# Designing a Nanobody for the Replication Region DNA-Binding Protein of Paraferrimonas

Target, the N-terminal DNA-binding region: MNEIEQVIAAATRLEAEGRKISTATVKSSLTTKVSLPAMIEGIKRFQGGARLDVAQIDKVPTKKTKAASDVAQLKAEIKSLQKEVAELRTRLDALEKG
Starting nanobody: QVQLVESGGGLVQPGGSLRLSCAASGSLGNVYETGWYRQAPGEQRESVASMYSDGTTYYADSVKGRFTISRDNAKNTVALQMNSLKPEDTAVYYCHAVVRDGDDYVFYWGQGTQVTVSS

The two are predicted to dock like this:
Amino acid sequence: MNEIEQVIAAATRLEAEGRKISTATVKSSLTTKVSLPAMIEGIKRFQGGARLDVAQIDKVPTKKTKAASDVAQLKAEIKSLQKEVAELRTRLDALEKG
Amino acid sequence: QVQLVESGGGLVQPGGSLRLSCAASGSLGNVYETGWYRQAPGEQRESVASMYSDGTTYYADSVKGRFTISRDNAKNTVALQMNSLKPEDTAVYYCHAVVRDGDDYVFYWGQGTQVTVSS
């Protein structure tokens, strides 16, 4: 189960429990670390109606040929952005302490 | 308290073009991401295009080369130019924004605008 799907599943559980859905409550409901972009994307999809049936996760990779090519492109972009994000997070943390 | 308002939706023939625009009713503050989702009948809402605070963009494979996201900082608006429209693009299109507020994120959605591509 990828990070975005973990977030949607967590939000689905929180909804069933009658709990508030926020980045904080989803983060506390997860047992694994999830990147901020995946957290935000998962919550957006949940707000748009996405709910995660655990049984469907086993069927997700049926479009490997095109998905693999797109994933390679996204991975290259993500690696470049992760380097920039790490630097920006350090600068942003300094501002939040101000 | 801030509201996002979409405009530019409508009925268009295959191969046509539409330009969607999204305006905020007030200041969004520290924007992390803005962009467009769409939802076709019987399907989950899917990301179409996004623009992040650093200017980086994302496009779904199904719209690459046909759709262009752009931003007007002076008007605090975001637009989606949709060219070479296909019947498969028929959906309700939603503007969204994700705004940083302290240690949390605030999620804004528009009400949606219908785009119908049909001959």
């Amino acid at each position: 189960m990828n990070e975005i799907e973990q977030v949607i599943a967590a939000a689905t559980r929180l909804e069933a429990e009658g709990r508030k859905i926020s980045t904080a409550t989803v983060k506390s409901s997860l047992t694994t670390k999830v990147s901020l972009p995946a957290m935000i994307e998962g919550i957006k999809r949940f707000q748009g109606g996405a709910r995660l049936d655990v049984a469907q996760i086993d069927k997700v990779p049926t479009k490997k040929t095109k998905a693999a090519s797109d994933v390679a492109q996204l991975k290259a972009e993500i690696k470049s952005l992760q380097k920039e994000v790490a630097e920006l997070r350090t600068r942003l943390d300094a501002l939040e302490k101000g | 308290q801030v509201q996002l308002v979409e405009s530019g939706g409508g009925l268009v023939q295959p191969g046509g073009s539409l330009r969607l625009s999204c305006a905020a009713s007030g200041s969004l503050g520290n924007v992390y991401e803005t962009g467009w989702y769409r939802q076709a009948p019987g399907e989950q809402r899917e990301s179409v295009a996004s623009m992040y605070s650093d200017g980086t963009t994302y496009y779904a494979d199904s719209v690459k080369g046909r759709f262009t996201i752009s931003r007007d900082n002076a008007k605090n608006t975001v637009a989606l130019q949709m060219n070479s429209l296909k019947p498969e693009d028929t959906a309700v299109y939603y503007c969204h924004a994700v705004v940083r507020d302290g240690d949390d994120y605030v999620f804004y959605w528009g009400q949606g605008t219908q785009v119908t591509v049909s001959s």

## The site

Both chains are numbered sequentially from their first residue. Structures and outcomes alike are computed, not measured: each verdict on binding comes from a model's estimate of the interface it predicts.

In the starting model, the nanobody covers a target helix presenting Leu36, Ile40, Ile43, Lys44, Gln47 and Gly48, with Thr23 close by. The binder's Glu33, in CDR1, forms a salt bridge with target Lys44. Its CDR3 supplies Asp104, which hydrogen-bonds to Thr23, and the aromatic residues Tyr105 and Phe107. Framework residues Tyr37, Arg45 and Trp109 line the edge near Lys44, Gln47 and Gly48.

Each variant below is built on the running best, which at first is the starting design.

## CDR3 against the helix

Assess whether the Val31Ile/Phe107Ser variant is likely to gain or lose affinity for the target.

Prediction: Likely to gain affinity. The improvement is plain, and both changes carry forward. Residue 31, in CDR1, has no steady target contact before or after. In CDR3, Phe107 packs on Thr23, Ile40, Ile43, Lys44 and Gln47; Ser107 instead hydrogen-bonds to Gln47 through both backbone and side chain. The pose also shifts. Polar serine plausibly suits polar Gln47, but the pair doesn't show which change helps.

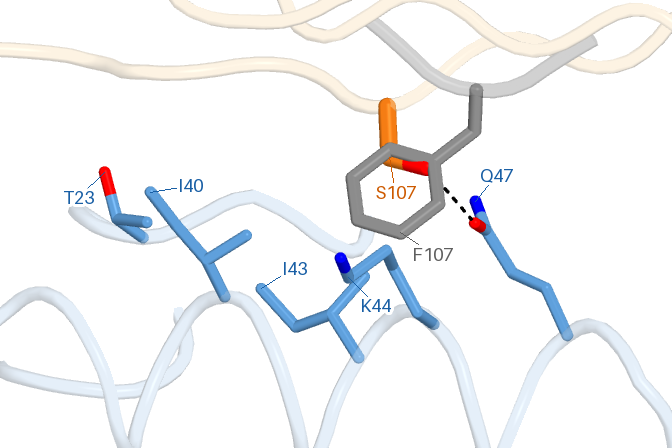
Close-up of Phe107Ser, with the old side chain gray, the new one orange, and target residues Thr23, Ile40, Ile43, Lys44 and Gln47 blue. Here and below, any dashes link polar atoms that lie close in one sampled model; the text counts only contacts that most of the models share.

## CDR2 and the CDR3 tip

Is binding to the target diminished in the Thr56Ser/Val106Asn variant?

Prediction: Yes, greatly diminished, so the running best stays. Thr56, in CDR2, only grazes target Thr90, while Val106, in CDR3, lies lightly against Lys20 and Ser22. The variant has no dependable predicted pose, so its new contacts can't be read. Such light contacts don't explain so large a loss.

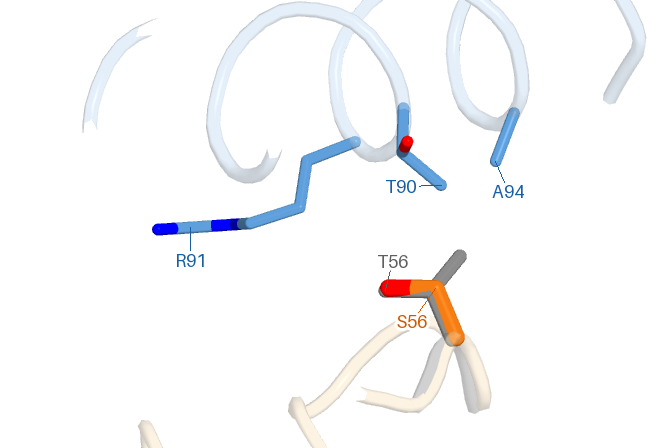
Close-up of Thr56Ser laid onto the earlier design's pose, near target residues Thr90, Arg91 and Ala94.

True or false: relative to the running best, Asp54Glu/Asp104Trp would favor binding to the target.

Prediction: False; it would strongly disfavor binding, and neither change is kept. Asp54, in CDR2, has only a slight contact with Arg91. Asp104, in CDR3, does much more: it hydrogen-bonds to Ser22 and Thr23, reaches the backbone of Thr23 and Ala24, and packs against Ala24. Tryptophan is bulky and lacks the carboxylate, a likely reason for the loss, though the pose is too uncertain to confirm it.

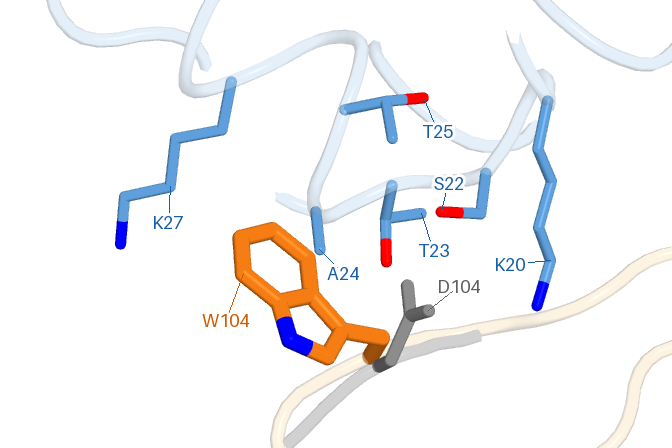
Close-up of Asp104Trp laid onto the earlier design's pose, near target residues Lys20, Ser22, Thr23 and Ala24.

## CDR1 and its neighbors

Kindly let me know what you would expect Glu33Ser/Tyr58His to do to the strength of binding, if anything.

Prediction: Probably weaken it a great deal; the running best is unchanged. Glu33 holds the salt bridge to target Lys44, and Tyr58, in CDR2, packs on Lys83. Serine has no charge to offer Lys44, which may account for part of the drop. No trustworthy pose emerges, and the share due to Tyr58His is unknown.

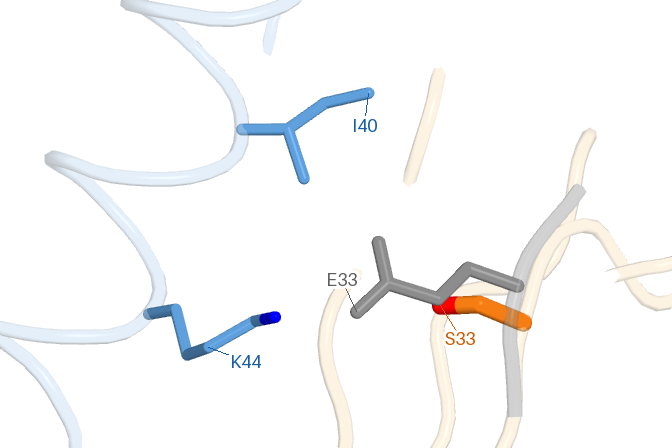
Close-up of Glu33Ser beside target residues Ile40 and Lys44.

Predict the consequence of Tyr32Leu/Tyr105His for target engagement.

Prediction: Probably much weaker engagement, so both tyrosines remain. Tyr32, in CDR1, packs on Leu36 and Ile40. Tyr105, in CDR3, packs on Thr23 and Leu36, and its backbone hydrogen-bonds to Thr23. Both replacements are smaller than tyrosine and may cover the helix less well, but the variant's placement is unreliable and the two effects can't be separated.

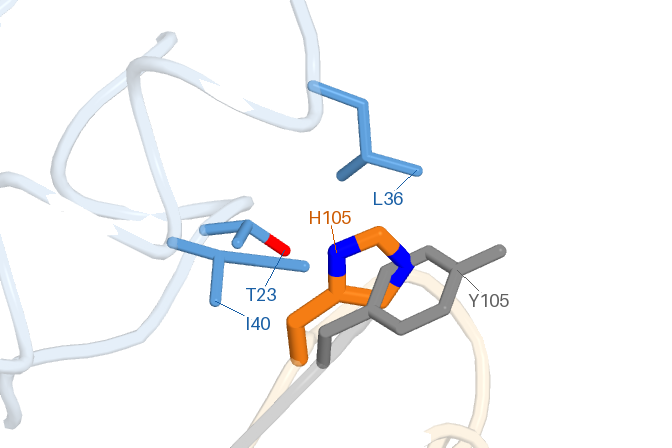
Close-up of Tyr105His laid onto the earlier design's pose, near target residues Thr23, Leu36 and Ile40.

## CDR2 and the CDR3 base

Is the Asp54Ser/Val99Ile variant a stronger or weaker binder than the running best?

Prediction: Weaker, by a wide margin, and neither change is adopted. Asp54 touches Arg91 only lightly, and Val99, in CDR3, has no steady target contact. With no confident placement for the variant, the contacts leave this result unexplained.

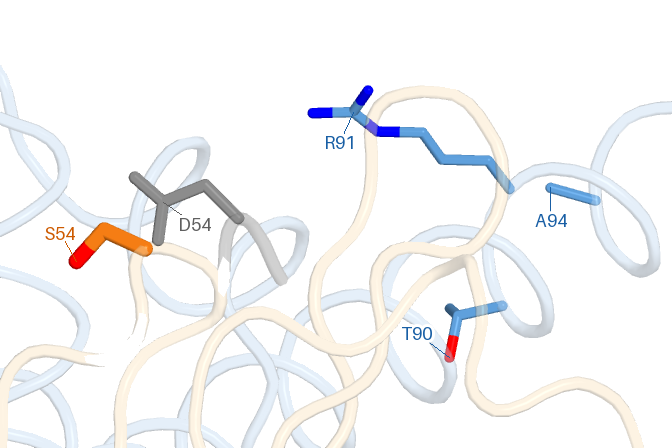
Close-up of Asp54Ser near target residues Thr90, Arg91 and Ala94.

Assess whether the Asp54Ser/Ser107Phe variant is likely to gain or lose affinity for the target.

Prediction: Likely to gain affinity. The gain is plain, and both changes join the running best, which keeps Ile31. Ser54 makes no steady contact. Ser107 gives up its hydrogen bonds to Gln47, while Phe107 packs on Ser22, Thr23, Ile40, Ile43 and Lys44; Tyr32 loses its packing on Leu36. Greater nonpolar cover over the isoleucines is a plausible benefit, but Asp54Ser may also contribute. Its presence here shows that Ser54 is not prohibitive in itself.

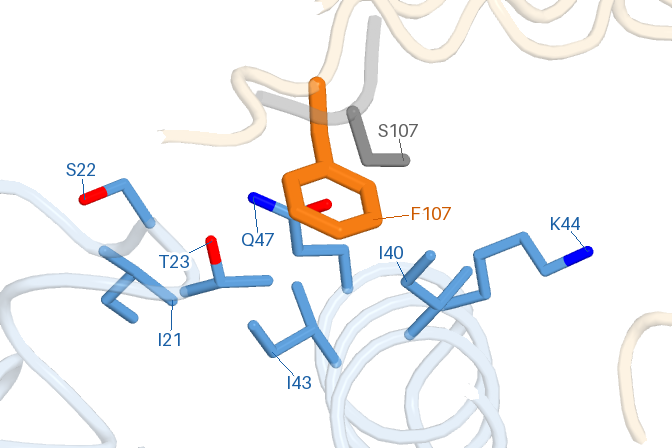
Close-up of Ser107Phe among target residues Ser22, Thr23, Ile40, Ile43, Lys44 and Gln47.

## The CDR3 contacts with Thr23 and the helix

Is binding to the target diminished in the Asp104Asn/Tyr105Lys variant?

Prediction: Yes, greatly diminished; the running best stands. Asp104 hydrogen-bonds with Ser22, Thr23 and the backbone of Ala24, while Tyr105 packs on Thr23, Leu36 and Ile40. Asparagine removes a negative charge, and lysine puts a positive one beside nonpolar Leu36 and Ile40. Either could hurt, but the variant's pose is too unsure to apportion blame.

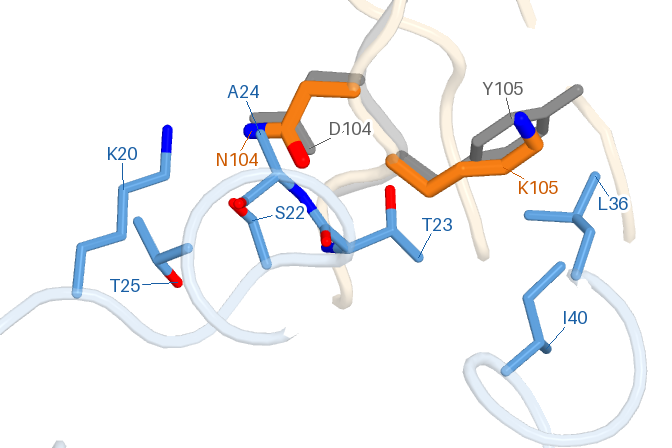
Close-up of Tyr105Lys and Asp104Asn laid onto the earlier design's pose, near target residues Ser22, Thr23, Ala24, Leu36 and Ile40.

True or false: relative to the running best, Tyr105Trp/Phe107Tyr would favor binding to the target.

Prediction: False; it would strongly disfavor binding, so Tyr105 and Phe107 stay. All the side chains involved are aromatic, so aromaticity alone is evidently not enough. Tryptophan is larger than tyrosine, and Tyr107 brings a polar hydroxyl to a position that packs on Ile40 and Ile43. Fit or polarity may be at fault, but no reliable pose shows which.

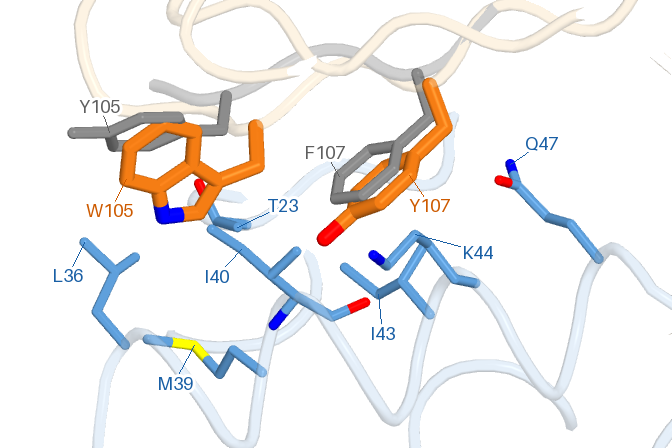
Close-up of Phe107Tyr and Tyr105Trp laid onto the earlier design's pose, near target residues Thr23, Leu36, Ile40, Ile43 and Lys44.

Kindly let me know what you would expect Asp104Asn/Phe107Tyr to do to the strength of binding, if anything.

Prediction: Probably weaken it a great deal, leaving the running best as it was. Asparagine can still hydrogen-bond but lacks the charge of Asp104, which may matter around Ser22, Thr23 and Ala24. Tyr107 again adds a hydroxyl where Phe107 packs on the helix. The predicted placement is not dependable, and the two changes remain entangled.

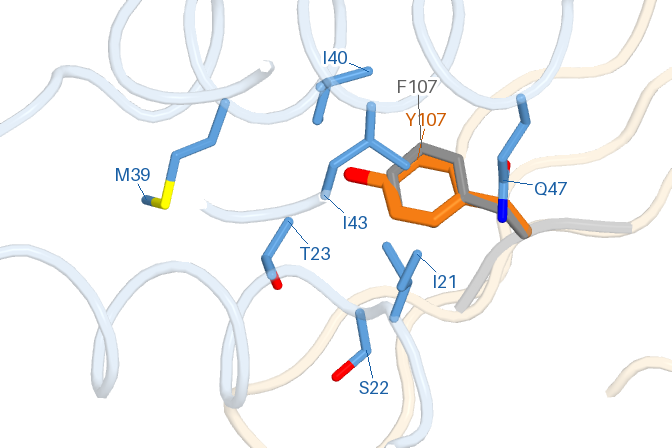
Close-up of Phe107Tyr laid onto the earlier design's pose, near target residues Ser22, Thr23, Ile40, Ile43 and Gln47.

Predict the consequence of Asp104Ser/Phe107Thr for target engagement.

Prediction: Probably much weaker engagement; neither change is retained. The binder settles in a different pose, where Ser104 merely brushes Pro37 and Thr107 hydrogen-bonds to Glu41. The former contacts of both residues with Thr23 are gone. Two small side chains replacing an acid and an aromatic may not hold the original arrangement.

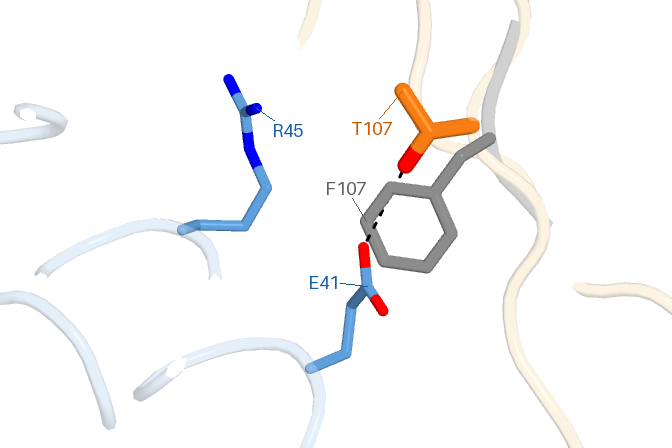
Close-up of Phe107Thr, with the old binder laid onto the new pose, near target residues Glu41 and Arg45.

## From Lys44 to Lys20

Is the Glu33Leu/Val106Arg variant a stronger or weaker binder than the running best?

Prediction: Weaker, by a large margin, so Glu33 and Val106 remain. Glu33 pairs with Lys44, and Val106 now packs on Lys20. Leucine cannot replace the salt bridge, and arginine would bring positive charge toward a lysine. Both are plausible costs, though the variant's pose is not reliable enough to weigh them.

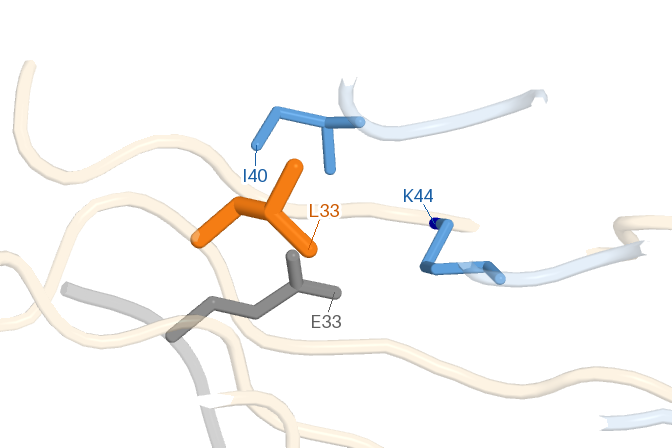
Close-up of Glu33Leu beside target residues Ile40 and Lys44.

Assess whether the Tyr32Gly/Phe107Trp variant is likely to gain or lose affinity for the target.

Prediction: Likely to lose affinity, and heavily; the running best holds. Tyr32 packs on Ile40, a contact that glycine, with no side chain to speak of, cannot reproduce. Trp107 is nonpolar and aromatic but larger than Phe107, so it may not fit the same space. Without a confident pose, neither change can be singled out.

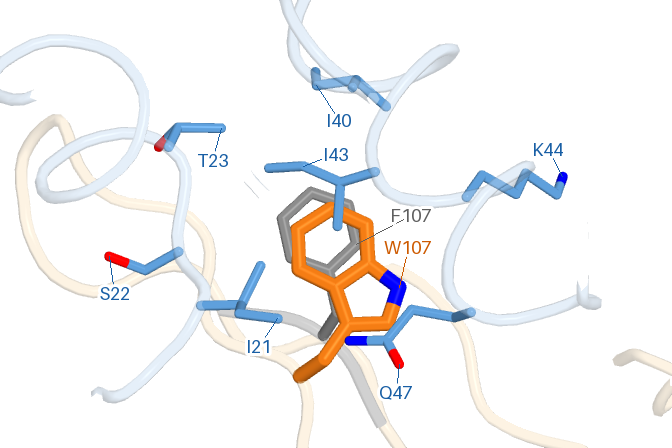
Close-up of Phe107Trp among target residues Ser22, Thr23, Ile40, Ile43, Lys44 and Gln47.

Is binding to the target diminished in the Glu33Val/Asp103Ser variant?

Prediction: Yes, greatly diminished, and the running best is unaltered. Val33 only skims Ile40 and Lys44, so the salt bridge is lost. Residue 103, in CDR3, touches Thr23 lightly before and after. Elsewhere, Tyr37 loses its hydrogen bond to Lys44 and Asp104 its contacts with Ala24, despite new packing by Val98 on Lys44 and Phe107 on Gln47. Losing the charge at 33 is the likeliest cause, though Asp103Ser could add to it.

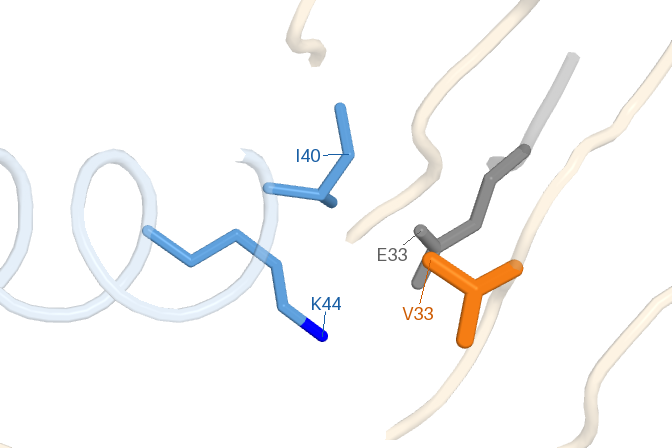
Close-up of Glu33Val beside target residues Ile40 and Lys44.

## CDR3 from Lys44 to Thr23

True or false: relative to the running best, His96Gln/Phe107Tyr would favor binding to the target.

Prediction: False; it would strongly disfavor binding, so both original residues are kept. Gln96, in CDR3, still packs on Lys44, as His96 does. Tyr107 gains a hydrogen bond to Thr23 and packs on Ile43, Lys44 and Gln47, but loses its packing on Ile40. As the pose shifts, Asp104 also loses its hydrogen bond to Ser22 and its contacts with Ala24. The new hydrogen bond apparently does not repay these losses.

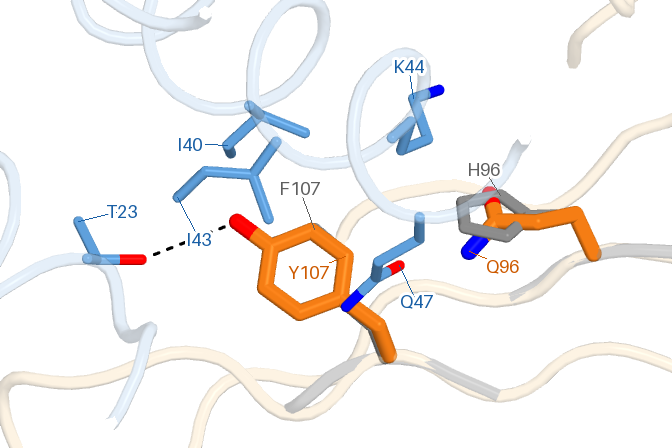
Close-up of Phe107Tyr and His96Gln, with the old binder laid onto the new pose, near target residues Thr23, Ile40, Ile43, Lys44 and Gln47.

Kindly let me know what you would expect Asp104Ser/Phe107Ile to do to the strength of binding, if anything.

Prediction: Probably weaken it a great deal; the running best carries on unchanged. Ser104 keeps a hydrogen bond to Thr23 but loses the rest of Asp104's contacts. Ile107 still packs on Ile43 and Lys44, but not on Ser22, Thr23 or Ile40. The pose shifts, and Tyr105 loses contacts with Thr23, while Tyr32 gains packing on Leu36 and Leu95. Smaller side chains at 104 and 107 may simply reach less of the site.

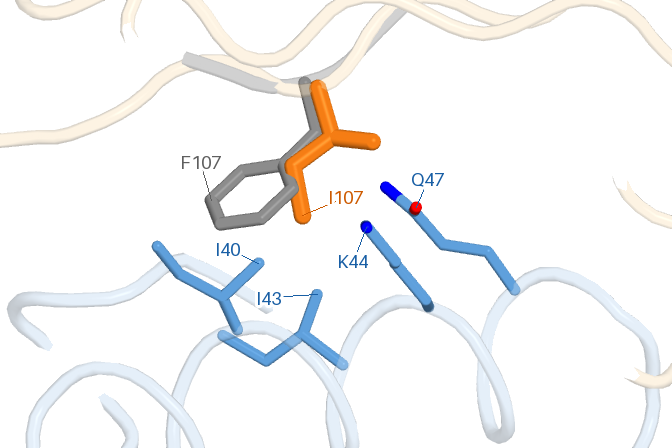
Close-up of Phe107Ile, with the old binder laid onto the new pose, near target residues Ile40, Ile43, Lys44 and Gln47.

Predict the consequence of Tyr105Ile/Phe107Leu for target engagement.

Prediction: Probably weaker engagement, a plain loss, so neither change is taken up. Ile105 preserves the contacts of Tyr105 with Thr23, Leu36 and Ile40. Leu107 packs only on Ile43 and Lys44, and Tyr32 no longer packs on Ile40. The thinner cover at 107 is the more visible difference, suggesting that a nonpolar side chain without the aromatic ring is not a full substitute.

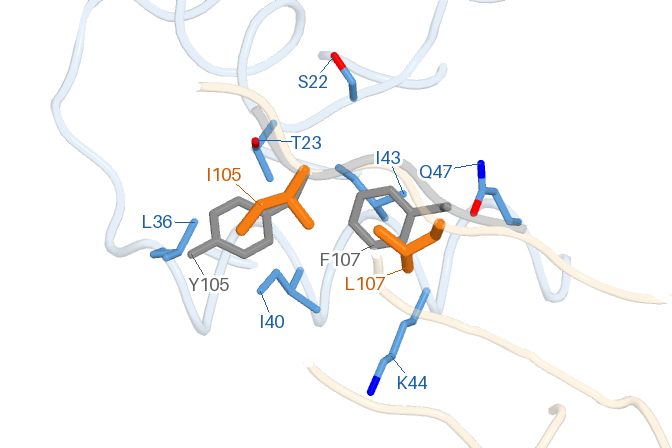
Close-up of Phe107Leu and Tyr105Ile among target residues Ser22, Thr23, Leu36, Ile40, Ile43 and Lys44.

Is the Tyr32Ser/Tyr105His variant a stronger or weaker binder than the running best?

Prediction: Neither, about on par with it, so the running best is retained. Ser32 loses the packing on Ile40. His105 keeps the backbone hydrogen bonds to Thr23 and the packing on Thr23 and Leu36, gives up Ile40, and adds a side-chain hydrogen bond to Thr23. That new bond may offset the lost packing.

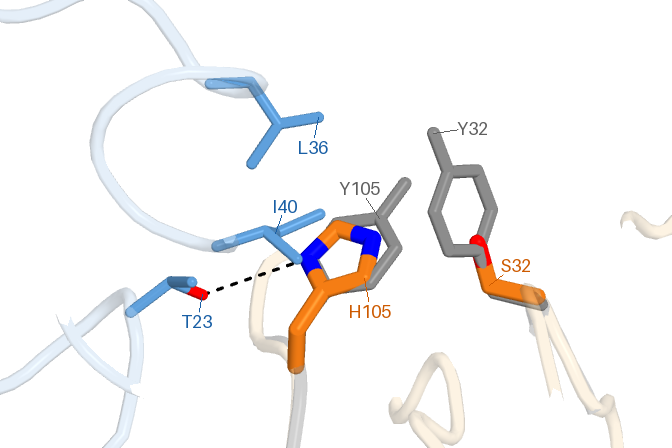
Close-up of Tyr105His and Tyr32Ser near target residues Thr23, Leu36 and Ile40.

## The whole interface

The best design overall is the one set by Asp54Ser/Ser107Phe. It differs from the start by Val31Ile and Asp54Ser, with Phe107 restored. Its predicted binding is far better than the start's, and its modelled interface is moderately confident. Neither Ile31 nor Ser54 makes a steady target contact, so contacts alone don't explain the improvement.

Final nanobody: QVQLVESGGGLVQPGGSLRLSCAASGSLGNIYETGWYRQAPGEQRESVASMYSSGTTYYADSVKGRFTISRDNAKNTVALQMNSLKPEDTAVYYCHAVVRDGDDYVFYWGQGTQVTVSS

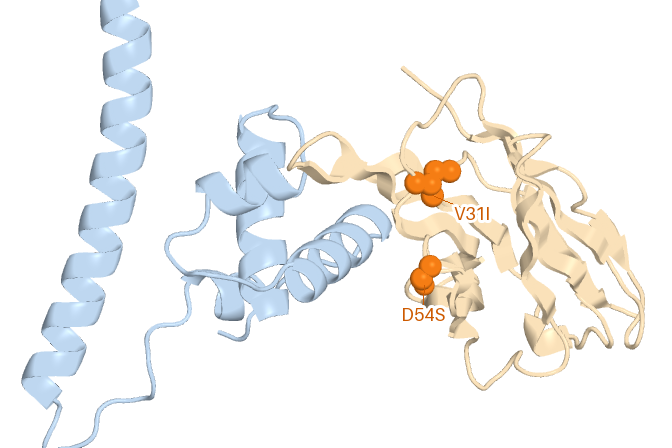
The whole final complex, with the target pale blue, the binder pale orange, and the side chains that differ from the start shown as orange spheres.

## What this target wants from a binder

The predictions favor an acid at binder position 33 to pair with target Lys44: serine, leucine and valine all coincide with large losses, though always alongside another change. They also favor aspartate at 104, facing Ser22, Thr23 and Ala24. Tryptophan, asparagine and serine there all accompany large losses, again never alone.

At 107, phenylalanine is favored for covering Ile40, Ile43 and Lys44. Tyrosine, tryptophan, threonine, isoleucine and leucine all appear in weaker variants. Serine is the exception, having been part of an improved pair, so the preference depends on context.

Positions 32 and 105 look more adaptable. Serine at 32 with histidine at 105 roughly holds predicted binding, whereas leucine at 32 with the same histidine did not in an earlier background. Keeping the contacts of residue 105 with Thr23 and Leu36 seems sensible.

What the predictions advise against is giving up negative charge near Lys44 or at the Thr23 turn, and trimming the nonpolar cover over the isoleucines. Adding positive charge beside Lys20 or Leu36 also looks risky, though no variant isolates that effect.